# Substitutions in a minibinder against acyl-CoA hydrolase

Our target is an acyl-CoA hydrolase from Bacillota: MMKDTITFRYRMSDRDVFYGGGVVNGARSITLMEDAAKRLMAKTFGNTGRCVEVKKVRLYTPCFAGDYMEYIAGIRKQEGNKVLIEVRSFKIIEVPTDPPYPSSIDVLENPPLSTVVQFWYEY

We start from this 65-residue minibinder: DEAERAAIMAALRNEYYDLLALLPAKQGGKPVEVDLTIPYDGVTDAEIEEIREEIRKVREEIAKQ

The two are predicted to dock like this:
């Protein structure tokens, strides 16, 4: 039987940037990943559950305003009513630095992993 | 009280994530790996101090440029 997953995409806007350099706020990224985890809980168990703790954070590629991110949440393991969810984010579309047209975007064929987070949930 | 500790931890982890997100861009794309467990429930004073120390370390790392 195939495991349930949640996948969604989100465009980063200027409202998601607080610090200099155009880097999207880390807290904003984690919030979106937590939303993916809650959606997975609702889909799999009919209950959004309660996040108990963050276990692991890995940050690889920064994301910037204008980037399109993809978030994929899946279950790593379950111990009774405790569920370990891992969420991965990927940068799938970016605004090119030297666009041939004003509205040009780059669709990345091999989207880089941006962030990995593991959450423990209880339901 | 426990509600106050939870609110303090929520603010601290947001600051921590924001600072961590800056490191890859500042370090030429070097991955950042954190194994610190960050509780949402039952937050203790010791856990608050641990994340404050981690924040201090990240701020020092950012300043090294």
């Amino acid at each position: 039987m195939m495991k349930d997953t949640i996948t969604f995409r989100y465009r980063m806007s200027d409202r998601d940037v607080f610090y200099g350099g155009g880097v999207v706020n880390g807290a904003r990224s984690i919030t979106l990943m937590e939303d993916a985890a809650k959606r997975l809980m609702a889909k799999t168990f009919g209950n959004t559950g309660r996040c108990v703790e963050v276990k692991k954070v890995r940050l690889y590629t920064p994301c910037f305003a204008g980037d399109y991110m993809e978030y994929i949440a899946g279950i790593r393991k379950q111990e009774g009513n405790k569920v370990l969810i891992e969420v991965r984010s990927f940068k799938i579309i970016e605004v090119p630095t030297d666009p041939p047209y004003p509205s040009s975007i780059d669709v990345l064929e091999n989207p880089p992993l941006s962030t990995v987070v593991q959450f423990w949930y209880e339901y | 009280d426990e509600a106050e500790r939870a609110a303090i931890m929520a603010a601290l982890r947001n600051e921590y994530y924001d600072l961590l997100a800056l490191l890859p861009a500042k370090q030429g794309g070097k991955p950042v790996e954190v194994d610190l467990t960050i509780p949402y429930d039952g937050v203790t004073d010791a856990e608050i101090e641990e994340i404050r120390e981690e924040i201090r370390k990240v701020r020092e790392e950012i300043a090294k440029q």

The site runs along the target from Arg50 to Pro62, much of it strand, and takes in a neighbouring loop and helix bearing Gly26, Ala27, Ile30 and Glu34. The binder pairs a strand and loop with the first stretch and lays its first helix against the second.

All the structures and binding outcomes we will discuss are computed, not measured. Each variant makes one substitution in the parent, the best binder design so far.

## Tyr17 to Leu

We begin on the binder's helix, where Tyr17 rests against target Gly26, Ala27 and Ile30. With leucine, predicted affinity stands above the parent's, and we keep it. Leucine retains those contacts and adds target Val57, so a smaller aliphatic group may fit this hydrophobic patch better.

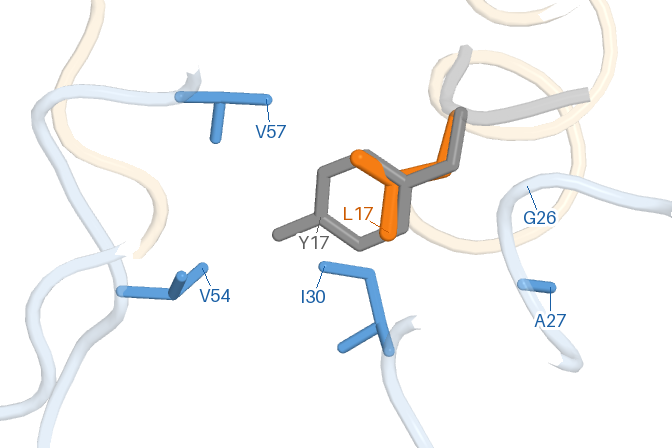
Tyr17 to Leu, with the old side chain gray, the new one orange, and target residues including Ile30 and Val57 blue. Throughout, dashed lines are the polar contacts of just the one model drawn; the description keeps to bonds found in a majority of the models.

## Tyr40 to Phe

Tyr40, in the binder's loop, hydrogen-bonds to target Glu34, lies across Cys51 through Val54, and pairs backbones with Val52. The phenylalanine variant comes out far behind in computed affinity, with no reliable bound structure. The missing hydroxyl is the only difference, so perhaps a ring here needs a polar tip.

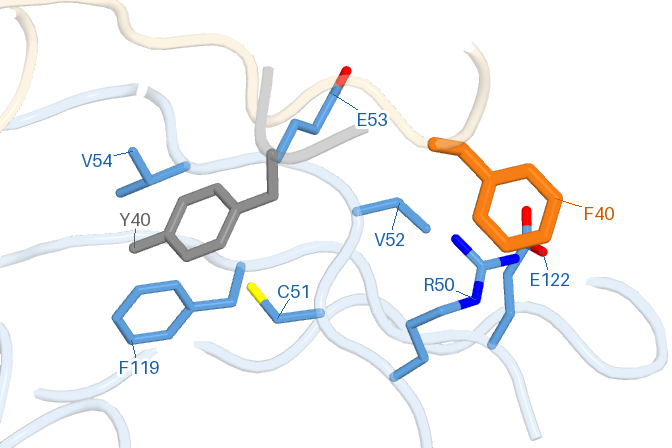
Tyr40 to Phe, laid onto the parent's pose, beside target Arg50 through Val54.

## Thr37 to Val

In the same loop, Thr37 touches target Glu53 and Lys55. The valine variant is predicted to bind more strongly and becomes the parent. Its partners are unchanged, but a methyl in place of a hydroxyl may better suit the hydrocarbon stems of those charged side chains.

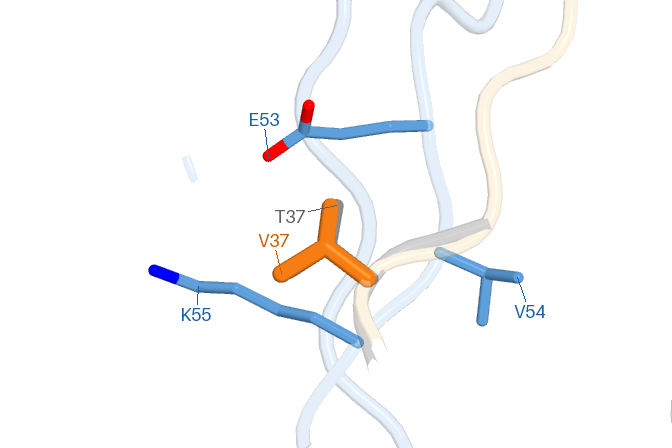
Thr37 to Val, with target Glu53, Val54 and Lys55.

## Leu17 to Pro

In this parent, Leu17 contacts target Gly26, Ala27 and Ile30. Modelled binding with proline worsens sharply, and the binder cannot be placed with confidence. Proline lacks an amide hydrogen and probably disrupts the helix.

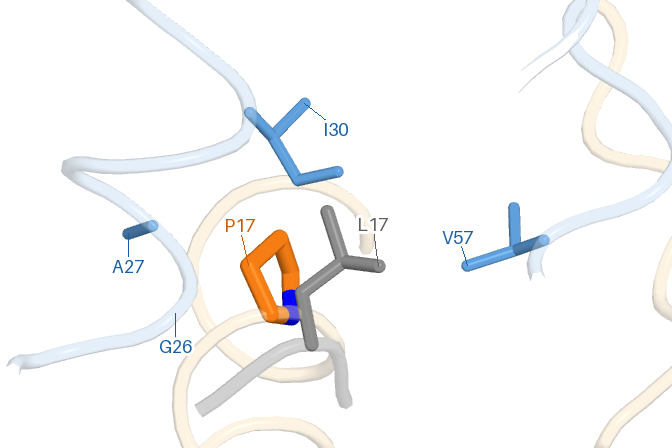
Leu17 to Pro, near target Gly26, Ala27 and Ile30.

## Ile38 to Tyr

The binder's Ile38 leans on target Val54, and their backbones share a hydrogen bond. With tyrosine, expected affinity falls far below the parent's. No convincing complex emerges, possibly because the ring crowds that backbone pairing.

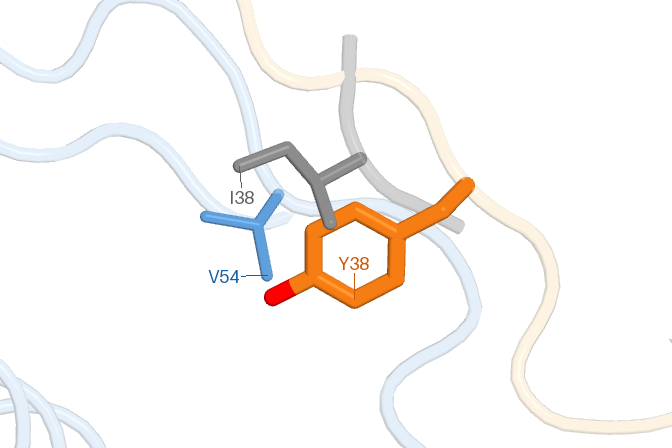
Ile38 to Tyr, beside target Val54.

## Ile38 to Trp

Now tryptophan replaces the same isoleucine against target Val54. In predicted affinity it finishes far behind the parent, again without a dependable pose. Both results suggest too little room for an aromatic ring.

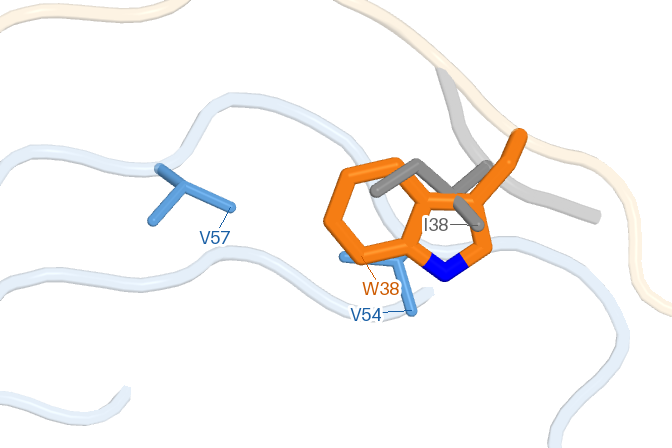
Ile38 to Trp, with target Val54 and Val57.

## Tyr40 to Lys

Next, lysine replaces the tyrosine that bridges target Glu34 and the strand. This variant is predicted to bind far less strongly, and its placement is uncertain. Lysine could in principle pair with glutamate, but its charge may be costly against target Val52 and Val54.

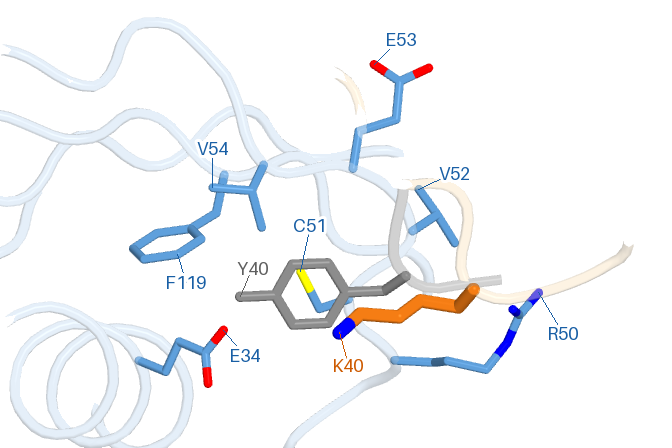
Tyr40 to Lys, among target Glu34, Val52 and Val54.

## Val32 to Met

On the binder's strand, Val32 touches target Leu59 and hydrogen-bonds to its backbone. Computed binding with methionine worsens. Both interactions survive; elsewhere, binder Glu33 gains a salt bridge to target Arg58, while binder Leu22 loses target Val23. Valine's stronger preference for strands may explain the difference.

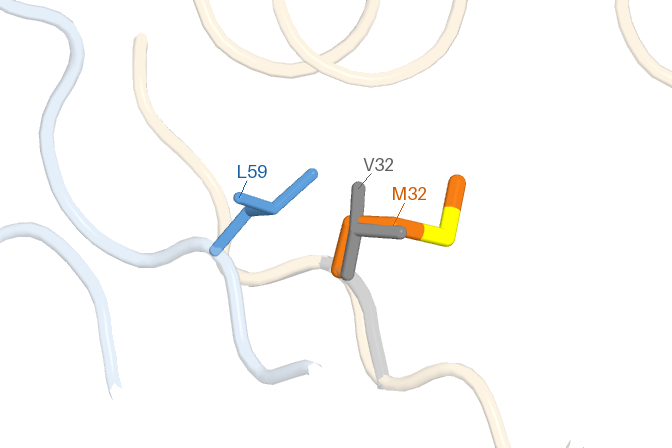
Val32 to Met, against target Leu59.

## Glu33 to Tyr

One step along, binder Glu33 lies against target Arg58. With tyrosine, predicted affinity stands about level with the parent's, so glutamate stays. The ring touches target Arg58 and Tyr60, but the added contact brings no evident benefit.

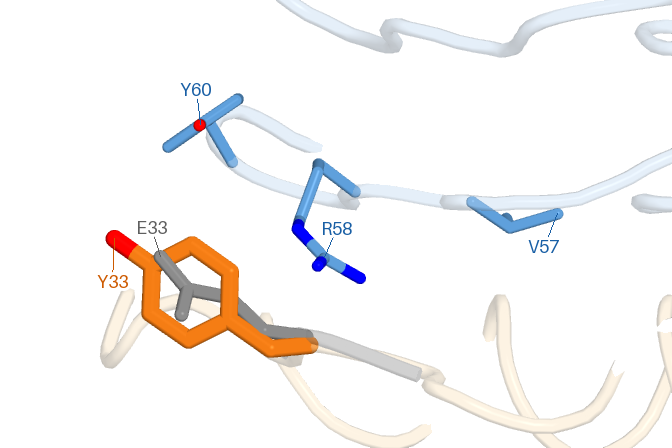
Glu33 to Tyr, with target Arg58 and Tyr60.

## Ala21 to Leu

Ala21, on the binder's helix, just grazes target Val23, Val24, Gly26 and Leu59. The leucine variant trails the parent by a wide margin in computed affinity, with no trustworthy pose. Light contact need not mean spare room, and leucine probably pushes the helix away.

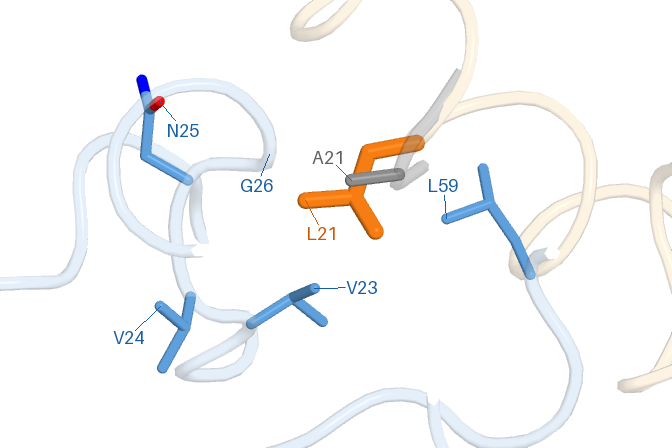
Ala21 to Leu, facing target Val23 through Gly26 and Leu59.

## Glu33 to Ala

What if we trim binder Glu33, beside target Arg58, to alanine? We get a variant expected to bind about as strongly, and the parent stays. Alanine still touches that arginine, and with tyrosine also neutral, this side chain seems to matter little.

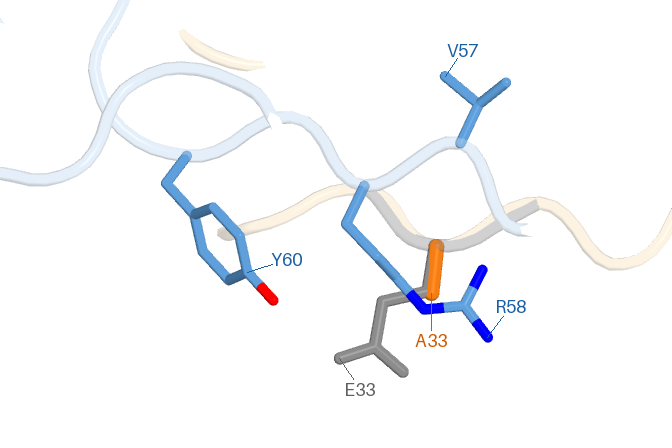
Glu33 to Ala, near target Arg58 and Tyr60.

## Asp41 to Ile

The binder's Asp41 forms a salt bridge with target Arg50. Predicted binding with isoleucine improves, and we carry it forward. Isoleucine nestles against target Arg50 and Val52 and adds a backbone hydrogen bond to Val52. Together these plausibly outweigh the lost charge pair.

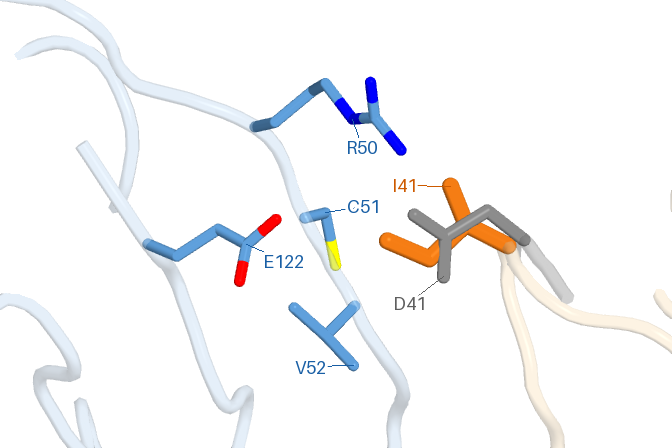
Asp41 to Ile, with target Arg50, Val52 and Glu122.

## Ala21 to Asp

We return to binder Ala21 and its faint contact with the target loop around Gly26. With aspartate, modelled affinity stands below the parent's, despite a new hydrogen bond to that glycine's backbone. Fitting a larger, charged group into this space may cost more than the bond repays.

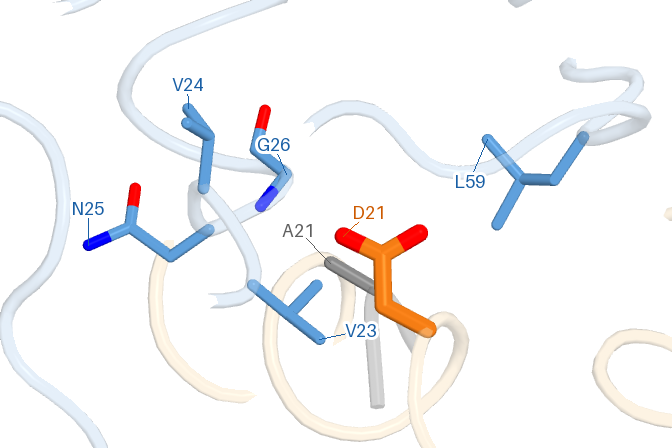
Ala21 to Asp, beside target Val23 through Gly26.

## Asp18 to Ser

On the same helix, Asp18 currently touches target Asn25 and hydrogen-bonds to the backbone of Gly26 and Ala27. The serine variant comes out roughly even in predicted affinity and is not kept. Serine touches target Phe18 and bonds to Asn25, apparently a fair exchange.

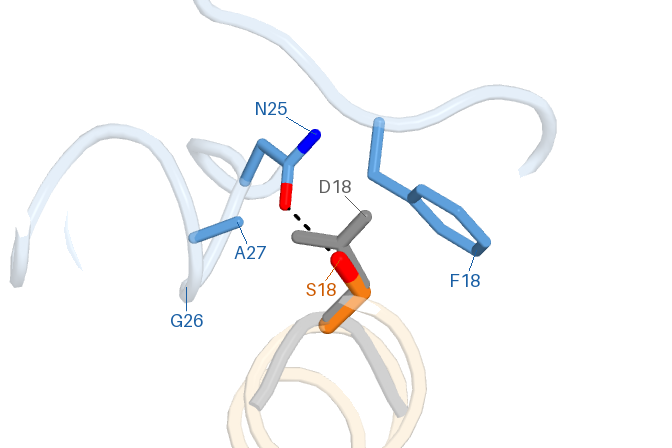
Asp18 to Ser, with target Phe18 and Asn25 through Ala27.

## Asp35 to Glu

Asp35, in the binder's loop, makes a salt bridge with target Arg58. The glutamate variant is computed to bind about as strongly, so aspartate remains. The longer side chain also reaches target Lys56, though its extra flexibility may offset the gain.

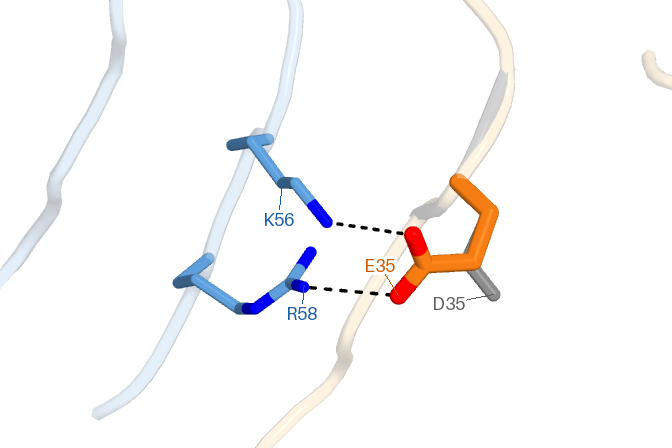
Asp35 to Glu, with target Lys56 and Arg58.

## Tyr40 to Trp

Here tryptophan takes the place of binder Tyr40, between target Glu34 and the strand. Predicted binding worsens greatly. Yet tryptophan keeps every interaction, including the hydrogen bond to Glu34, and adds target Ile30. The contacts do not explain this loss, though strain from the larger ring is possible.

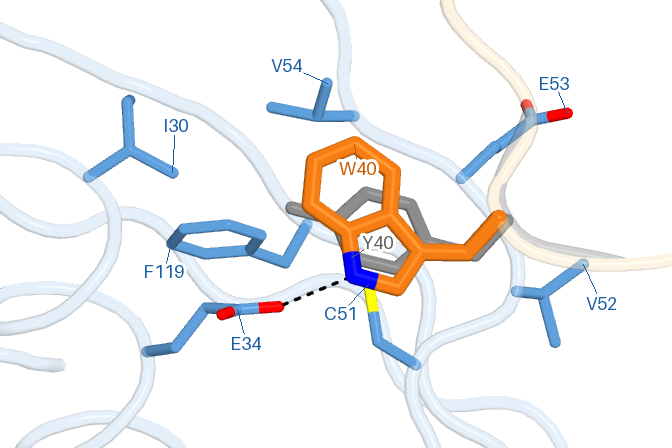
Tyr40 to Trp, among target Ile30, Glu34 and Cys51 through Val54.

## Pro39 to Arg

The binder's Pro39 only brushes target Val52 and Glu53. With arginine, computed affinity sits far below the parent's. Arginine contacts target Glu53, but binder Ile38 loses its packing against target Val54, and binder Tyr40 lets go of target Glu34, which pairs with binder Arg13. Proline probably shapes the loop for its neighbours.

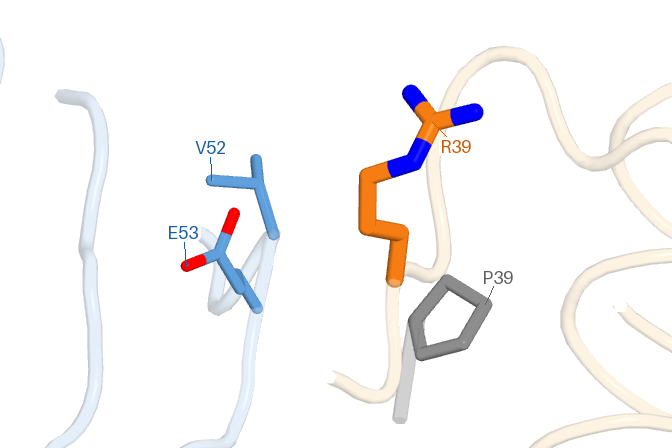
Pro39 to Arg, near target Val52 and Glu53.

## Pro24 to Asn

Pro24, late in the binder's first helix, touches target Leu59 in this parent. The asparagine variant comes out ahead in predicted affinity, and we adopt it. It keeps that contact and hydrogen-bonds to the backbone of target Tyr60. Binder Glu33 now bonds to Tyr60 too, and binder Ala25 reaches target Val23. Both the new bonds and a more relaxed helix may contribute.

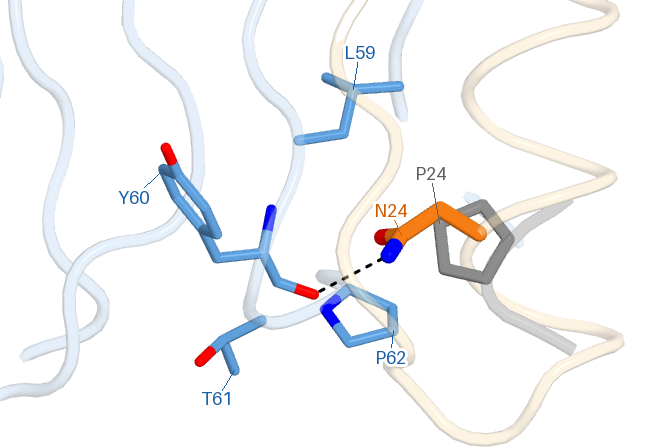
Pro24 to Asn, alongside target Leu59 through Pro62.

## Tyr40 to Met

Now consider methionine at binder Tyr40, which still holds target Glu34 and Cys51 through Val54. The variant is predicted to bind about as strongly, and tyrosine stays. Methionine keeps target Cys51, Val52 and Val54 but loses Glu34, which forms a salt bridge with binder Arg13. So tyrosine's side-chain hydrogen bond appears dispensable. A flexible, uncharged chain may adapt where phenylalanine and tryptophan cannot, perhaps helped by that bridge.

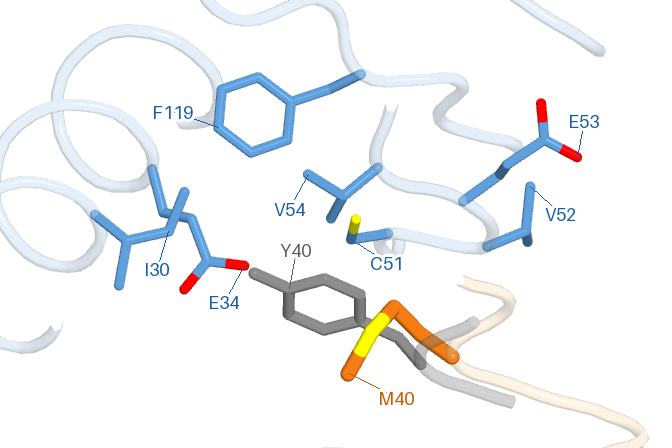
Tyr40 to Met, with target Glu34, Cys51, Val52 and Val54.

## What this target wants from a binder

Our best design combines Tyr17 to Leu, Pro24 to Asn, Thr37 to Val and Asp41 to Ile: DEAERAAIMAALRNEYLDLLALLNAKQGGKPVEVDLVIPYIGVTDAEIEEIREEIRKVREEIAKQ

It is predicted to bind far better than the starting design, with a confidently modelled interface.

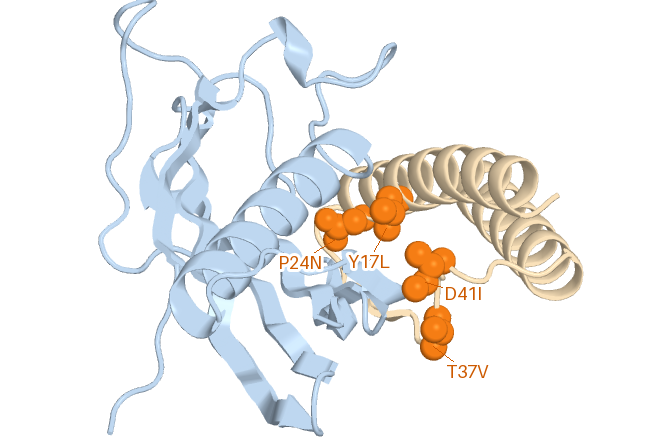
The final complex, with the target pale blue, the binder pale orange and the substituted side chains as orange spheres.

The predictions favor a binder whose backbone pairs with the target's at binder positions 32, 34, 38, 40 and 41. Along that stretch they favor branched hydrophobic side chains at 32, 37, 38 and 41, proline at 39, and tyrosine or methionine at 40. On the binder's helix, they favor leucine at 17, a small alanine at 21 and a hydrogen-bonding asparagine at 24. Binder positions 18, 33 and 35 tolerate the substitutions tried.

They steer us away from proline at 17, bulk or charge at 21, methionine at 32, large rings at 38, arginine at 39, and phenylalanine, tryptophan or lysine at 40. At this site, a side chain's fit seems to count for more than how many neighbours it reaches.